# Exploring a minibinder's interface with Cas2

The starting design is a three-helix minibinder of 88 residues, set against the CRISPR-associated endoribonuclease Cas2 from Myxococcota.

Target sequence: MRRHYLVTYDISNDLRLRRVHAIVRDFGQAVQYSVFLARLNEAQRAELRRQLSQVIHHEEDQVLLFDLGLVHGVHEIELPRHEAIGRAIDSDTRRVVVI

Starting design: SVEERVEEVRRQLEEGIRRVEELERKVAAREPGALEEIEALREELARRLQETHEHIKRYGRQDFPDLLFQLAVLYVALGMVREEALAQ

Modelled complex:
Amino acid sequence: MRRHYLVTYDISNDLRLRRVHAIVRDFGQAVQYSVFLARLNEAQRAELRRQLSQVIHHEEDQVLLFDLGLVHGVHEIELPRHEAIGRAIDSDTRRVVVI
Amino acid sequence: SVEERVEEVRRQLEEGIRRVEELERKVAAREPGALEEIEALREELARRLQETHEHIKRYGRQDFPDLLFQLAVLYVALGMVREEALAQ
């Protein structure tokens, strides 16, 4: 079963940025230059997480994966669950799931 | 201010929801011109997604990840309306 994911990233090094971009392009479509949309099953999500984890700097870089679920329309907008790889969102972050 | 930025994004989301709901009705009614409006709104929402992501990096407020999520759901919903329109 594939679910919708939003993938966002902030990579502080040009070489790592190129590697991250190459990885996410294999899994989804760019919405903007650091914002990607993908439909992934569990195996694909795990592989994406694994590949990103291998290339980012875990103290400097941030990748967020937002599990959007099955989108049925605007009336189904719910509060999010999301995952972060690397540096966490600021101290007020309550919905970050570390991969 | 950070509070003004949060309110701006929230206002954009609320307006976006109303516009997508209107487009849903236009597509269901097979009104002409709906696809052009859909594409314009898709481009606008894409820009808002990028801007809101940049606010996460800049401000660190939990409001922005929550709003980014909601904008993303809206963007996906608009994509479904687009697919329905194209199927006609």
């Amino acid at each position: 079963m594939r679910r919708h994911y939003l993938v966002t990233y902030d990579i502080s090094n040009d070489l790592r940025l190129r590697r991250v971009h190459a990885i996410v392009r294999d899994f989804g479509q760019a919405v903007q230059y650091s914002v990607f949309l993908a439909r992934l099953n569990e195996a694909q999500r795990a592989e994406l997480r694994r590949q990103l984890s291998q290339v980012i700097h875990h103290e400097e870089d941030q990748v967020l994966l937002f599990d959007l679920g099955l989108v049925h329309g605007v009336h189904e907008i719910e509060l999010p669950r999301h995952e972060a790889i690397g540096r966490a969102i600021d101290s007020d972050t309550r919905r970050v799931v570390v991969i | 201010s950070v509070e003004e930025r949060v309110e701006e994004v929230r206002r954009q989301l609320e307006e976006g929801i109303r516009r997508v709901e209107e487009l849903e009705r236009k597509v269901a009614a097979r009104e002409p011109g709906a696809l052009e409006e859909i594409e314009a709104l898709r481009e606008e929402l894409a820009r808002r997604l990028q801007e809101t992501h940049e606010h996460i990096k800049r401000y660190g407020r939990q409001d922005f990840p929550d709003l980014l999520f909601q904008l993303a759901v809206l963007y996906v919903a608009l994509g479904m309306v687009r697919e329905e329109a194209l199927a006609q």

Helix 3 lays L68, F69, A72, V73, Y75 and V76 across a largely hydrophobic surface that includes target strand residues L6, V31, L37, F66 and L68. Helix 2 is more polar: its Q50 and H53 form hydrogen bonds around target S34 and T8, and its K57 pairs with target D10. Helix 1 rests against target V74 and I77. All structures and outcomes here are computed predictions, and none has been checked by experiment.

## Helix 3 across the target's strands

The first mutant changes Y to E at position 75, where the binder's tyrosine lies against target V31 and L37. Predicted affinity decreases sharply, and the starting sequence remains the working design. The mutant cannot be placed reliably on the target, probably because a charged carboxylate is a poor substitute for a ring covering two hydrophobic side chains.

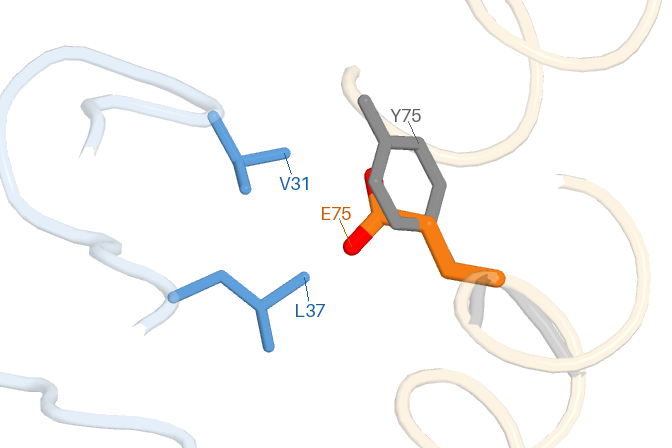
Y to E at position 75 is overlaid on the earlier pose, with the old side chain in gray, the new one in orange and target V31 and L37 in blue. In every panel, a dashed line is a polar contact in that particular model; the discussion ignores those that don't recur across predictions.

Binder V73 touches target L68, V71 and I77. With V to K at position 73, predicted affinity is essentially unchanged, and valine stays. Lysine loses target V71 but still reaches L68 and I77, so its hydrocarbon stem may do much of the valine's job.

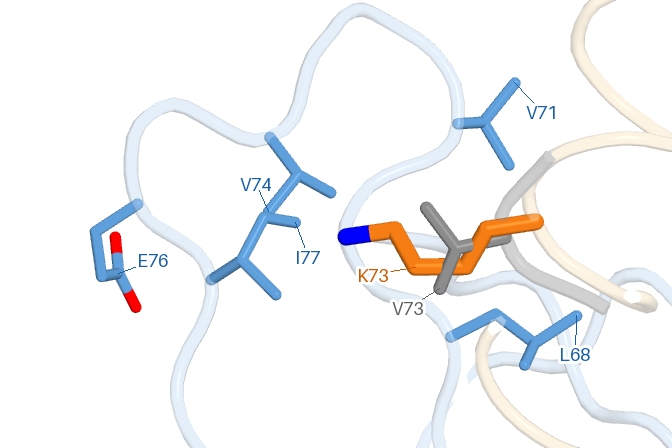
V to K at position 73 is shown among target L68, V71, V74, E76 and I77.

Next is L to Y at position 68, replacing a binder leucine seated against target L6 and F66. There is a large decrease in predicted affinity, and the change is dropped. No dependable bound arrangement emerges, which suggests that this site has little room for a bigger ring with a polar tip.

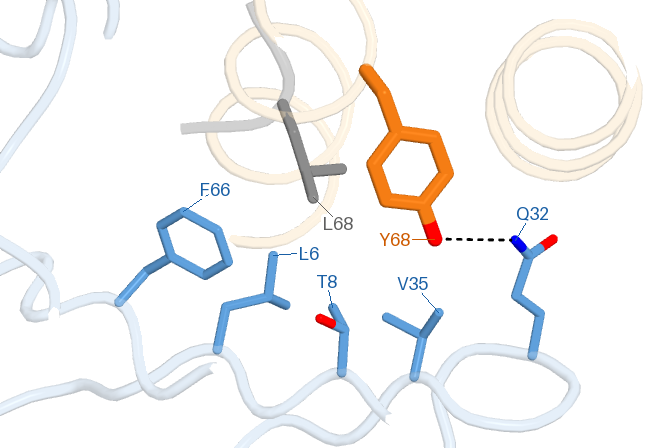
L to Y at position 68 appears with target L6, T8, Q32, V35 and F66.

Near the beginning of helix 3, P to L at position 65 replaces a proline that only grazes target F66. Predicted affinity increases, and this mutant becomes the working design. Leucine makes fuller contact with target F66 and reaches I89, likely extending the hydrophobic footprint of the helix.

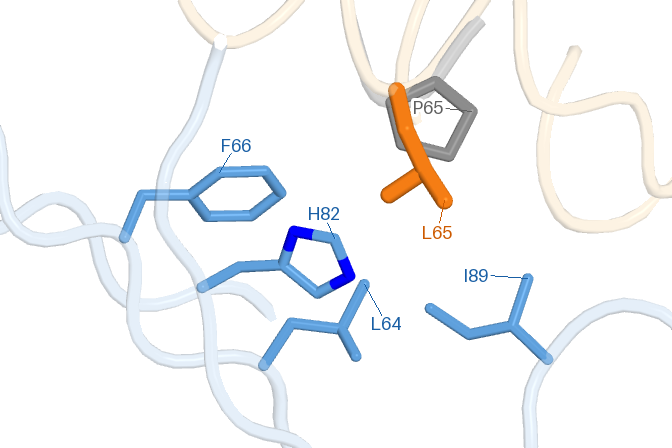
P to L at position 65 is drawn near target L64, F66, H82 and I89.

Binder Q70 leans on target I77. Changing Q to F at position 70 greatly decreases predicted affinity, so glutamine stays. Phenylalanine still touches target I77, and binder E21 gains packing and a hydrogen bond with target H75. However, binder H53 loses its hydrogen bond to the backbone of target Y9, and binder K57 loses its salt bridge to target D10. The bulky ring may disturb how helix 2 is seated.

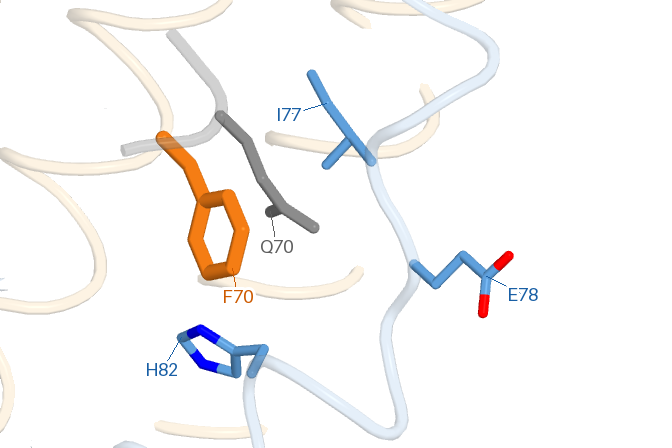
Q to F at position 70 is shown beside target I77, E78 and H82.

## Around target F66 and P80

One mutant combines F to E at position 69 with Y to F at position 75. In the working design, F69 contacts target F66, L68 and P80, while Y75 covers target V31 and L37. Predicted affinity holds about level, and the pair is not adopted. E69 keeps target F66 and forms a salt bridge with target R95, F75 retains the tyrosine's partners, and binder Q62 gains a hydrogen bond to target S91. New polar contacts may offset the lost packing.

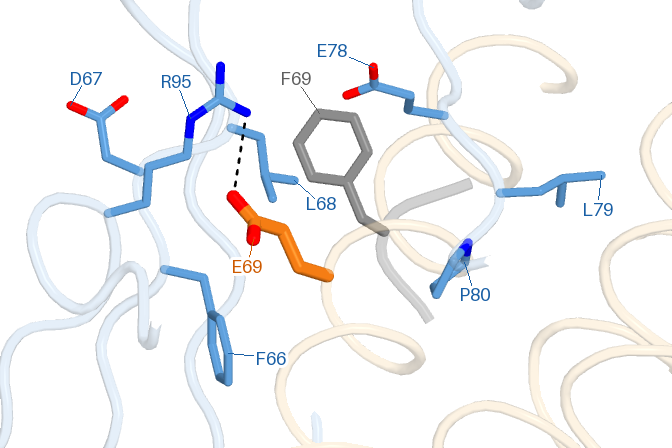
F to E at position 69 in the double mutant is shown with target residues including F66, L68, P80 and R95.

Made alone, F to E at position 69 removes the same ring from target F66, L68 and P80. Again predicted affinity hardly moves, and the working design stands. This time glutamate merely brushes target F66, D67, L68 and R95, while binder L74 picks up target I77. The salt bridge therefore seems unnecessary for tolerating glutamate. Comparing the two mutants also suggests that the hydroxyl of binder Y75 contributes little.

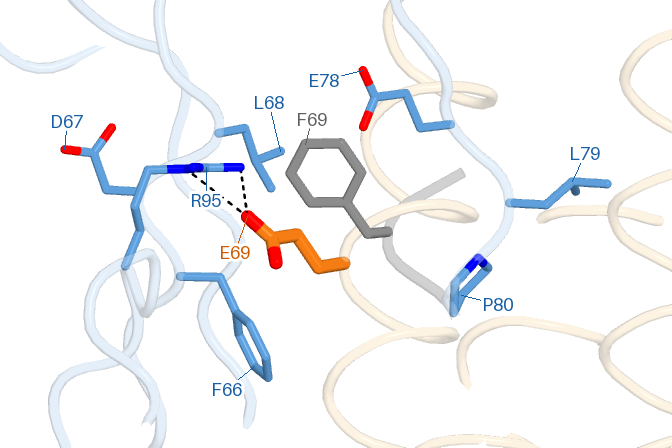
F to E at position 69 alone appears with target residues including F66, D67, L68 and R95.

F to I at position 69 puts a branched aliphatic side chain where the ring meets those same three target residues. Predicted affinity decreases, and the change is set aside. Isoleucine holds target F66 and P80 but loses L68, and the bond from binder H53 to the target Y9 backbone disappears. Since glutamate gives up more packing without penalty, the disturbance at helix 2 may be the better explanation.

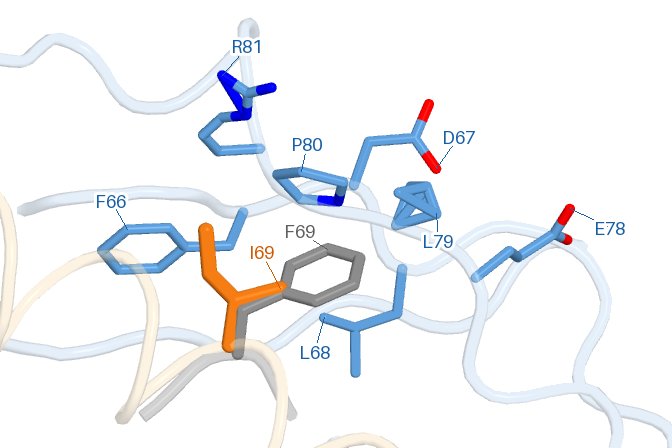
F to I at position 69 is drawn with nearby target residues including F66, L68 and P80.

F to L at position 69 offers that patch another aliphatic shape in place of the ring. This also decreases predicted affinity and is not kept. Leucine retains only target F66, the binder shifts, and binder H53 and K57 lose their links to the target Y9 backbone and D10, respectively. Hydrophobicity here apparently matters less than preserving the polar contacts elsewhere.

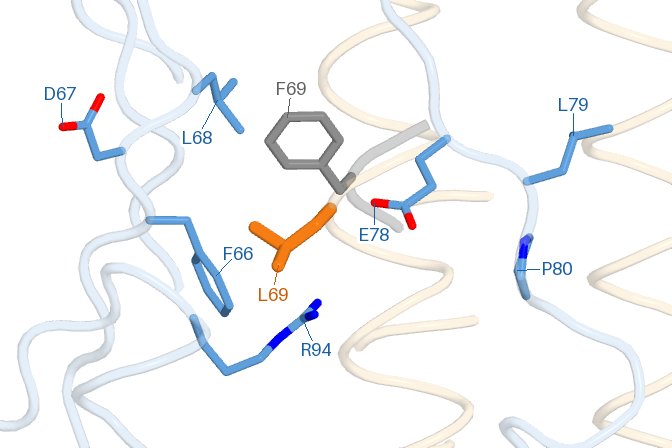
F to L at position 69 is shown amid target residues including F66, L68, P80 and R94.

## The target segment from V71 to P80

On helix 1, E to D at position 21 shortens a side chain that rests on target V74. Predicted affinity decreases, so glutamate is retained. Aspartate finds no consistent partner on the target. With the charge conserved, lost reach is a likely cause, although aspartate's weaker preference for helices could contribute.

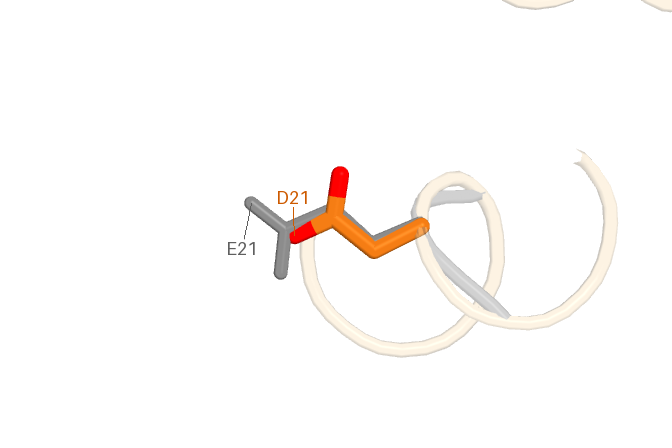
E to D at position 21 is shown with the old binder overlaid on the new pose and no target residue near enough to draw.

Binder A77 sits against target G73. After a change of A to L at position 77, predicted affinity is much the same, and alanine stays. Leucine touches target V71, G73 and V74, but binder M80 loses target H72, so the gain and loss may cancel.

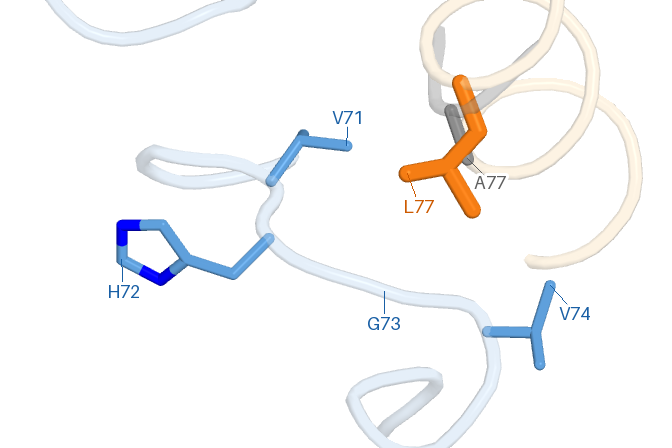
A to L at position 77 appears beside target V71, H72, G73 and V74.

D to M at position 66 replaces an aspartate lying against target P80. The decrease in predicted affinity is large, and the mutant is discarded. Methionine makes no lasting target contact, and binder H53 loses its bond to the target Y9 backbone. The short, acidic side chain may help position the beginning of helix 3 in a way that methionine cannot.

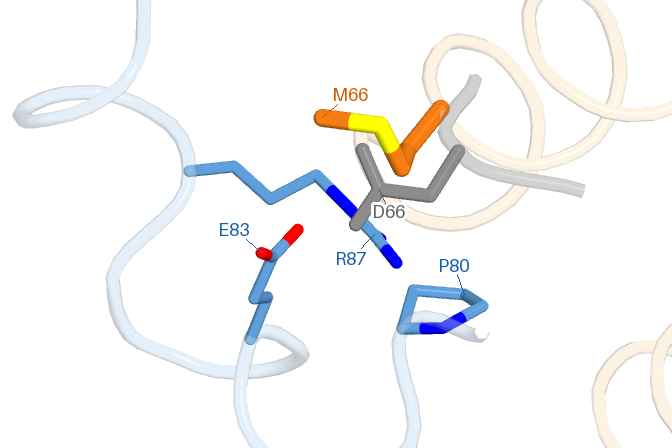
D to M at position 66 is drawn with target P80, E83 and R87.

Another mutant joins F to E at position 69 with M to Q at position 80. The phenylalanine touches target F66, L68 and P80, and the methionine touches target V71 and H72. Predicted affinity increases, and both changes enter the working design. E69 forms a salt bridge with target R95, and Q80 hydrogen-bonds to the backbone of target V71. The binder shifts, bringing its L13 and E14 onto target L79 and its L74 onto target I77, while its Q50 loses a bond to the target S34 backbone. Since E69 alone is neutral, Q80 appears to matter, but whether it would help without E69 is unknown.

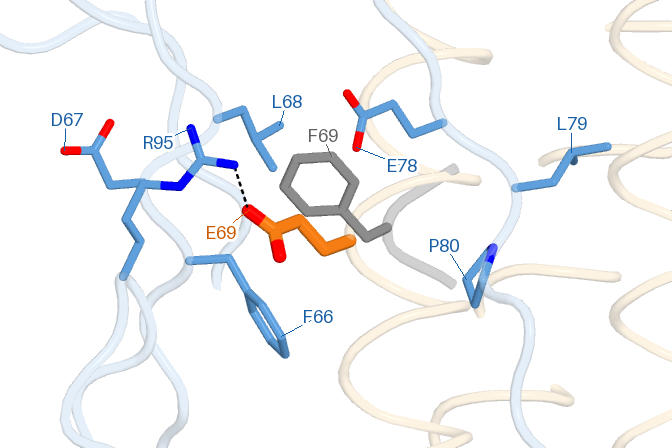
F to E at position 69, one of this mutant's two changes, is shown with target residues including F66, L79, P80 and R95.

## The flanks near target Q32 and I77

A to W at position 46 and L to W at position 67 come together, replacing residues that touch target Q32 and P80, respectively. Predicted affinity decreases steeply, and neither is kept. W46 contacts target A30 and Q32, whereas W67 has no stable partner. Binder H53 gains target V35 but loses its hydrogen bonds to target T8 and Y9. Binder Y75 loses target V31, and binder Q80 gains a bond to the target G73 backbone. The added bulk probably unsettles the central contacts, though neither tryptophan can be singled out.

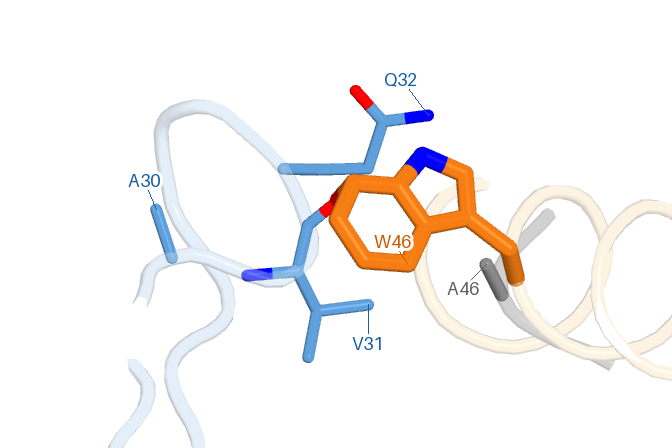
A to W at position 46 is shown next to target A30, V31 and Q32.

V to K at position 73 returns, now in a design carrying L65, E69 and Q80, where valine still touches target L68, V71 and I77. Predicted affinity increases, and lysine joins the working design. As before, it contacts target L68 and I77. Elsewhere, binder E7 gains a hydrogen bond to target H82, binder I17 reaches target V74, and binder Q50 recovers its bond to the target S34 backbone. The benefit seems to come from the overall fit, which would explain why the same change is neutral in the starting design.

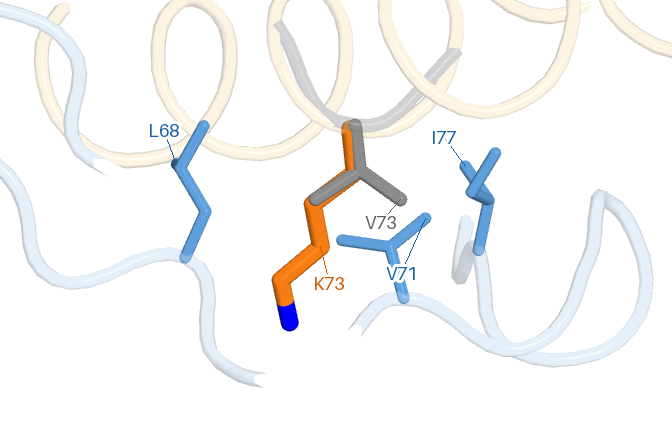
V to K at position 73 appears with target L68, V71 and I77.

K to R at position 73 then replaces the lysine resting on target L68 and I77. Predicted affinity shows no real change, and lysine stays. Arginine touches target L68 and V71, hydrogen-bonds to the backbones of target L68 and E76, and forms a salt bridge with E76. These bonds may only repay the cost of shedding water and leaving target I77.

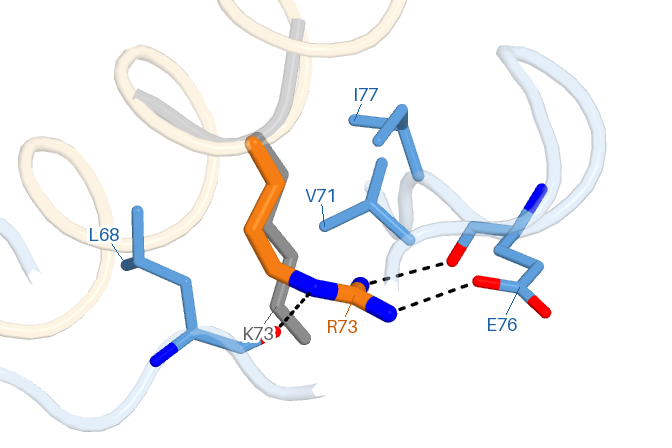
K to R at position 73 is drawn among target L68, V71, E76 and I77.

Binder Q50 lies against target Q32 and hydrogen-bonds to both the side chain and backbone of target S34. Changing Q to R at position 50 leaves predicted affinity about where it is, and glutamine is retained. Arginine gives up those bonds and lies along target Q32 and Y33, while binder E7 adds packing against target H82. This looks like an even trade.

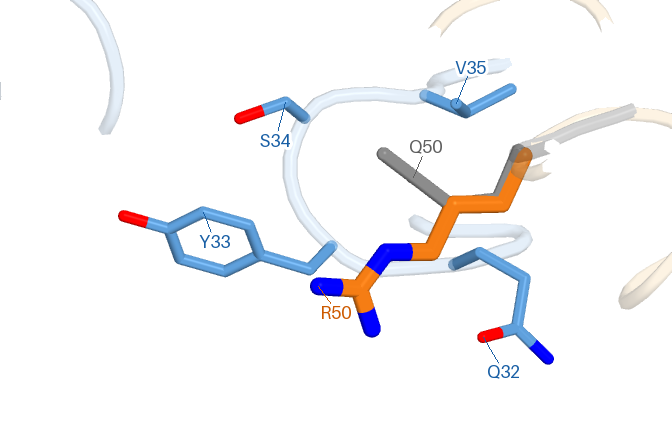
Q to R at position 50 is shown with target Q32, Y33, S34 and V35.

## The interface as a whole

The best design overall carries P to L at position 65, F to E at position 69, V to K at position 73 and M to Q at position 80. Its predicted affinity is far higher than that of the starting design, and its interface is modelled with confidence.

Final design: SVEERVEEVRRQLEEGIRRVEELERKVAAREPGALEEIEALREELARRLQETHEHIKRYGRQDFLDLLEQLAKLYVALGQVREEALAQ

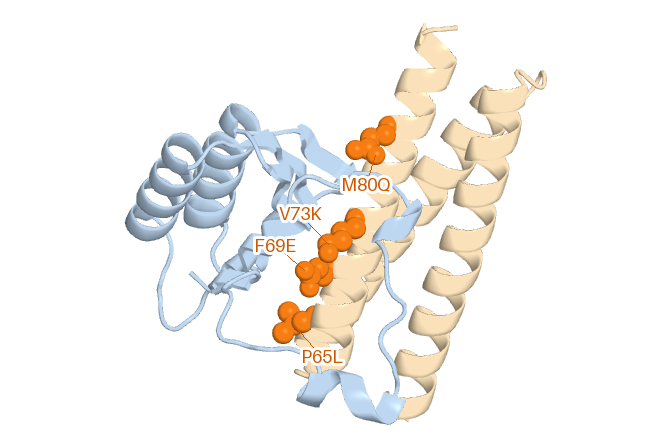
The whole final complex has the target in pale blue, the binder in pale orange and the side chains that differ from the start as orange spheres.

The predictions favor a hydrophobic center on helix 3, with binder L68, A72, Y75 and V76 covering the target's strands and L65 extending the patch at target F66. Position 68 prefers leucine to tyrosine, and position 75 accepts tyrosine or phenylalanine but not glutamate. Around this center, longer polar side chains do well in combination: E69 by target R95, Q80 at the target V71 backbone, and lysine or arginine at position 73.

On helix 2, the predictions favor keeping H53 bonded to target T8 and Y9, and K57 paired with target D10. Loss of the Y9 backbone bond repeatedly accompanies lower predicted affinity, even when the change lies on another helix. Binder E21, D66 and Q70 are also best retained.

The changes to avoid, by these predictions, include aspartate at binder position 21, methionine at 66, isoleucine or leucine at 69, phenylalanine at 70, and paired tryptophans at 46 and 67. Extra local contacts do not reliably raise predicted affinity, and the favored designs keep the hydrophobic center and the polar contacts of helix 2 seated together.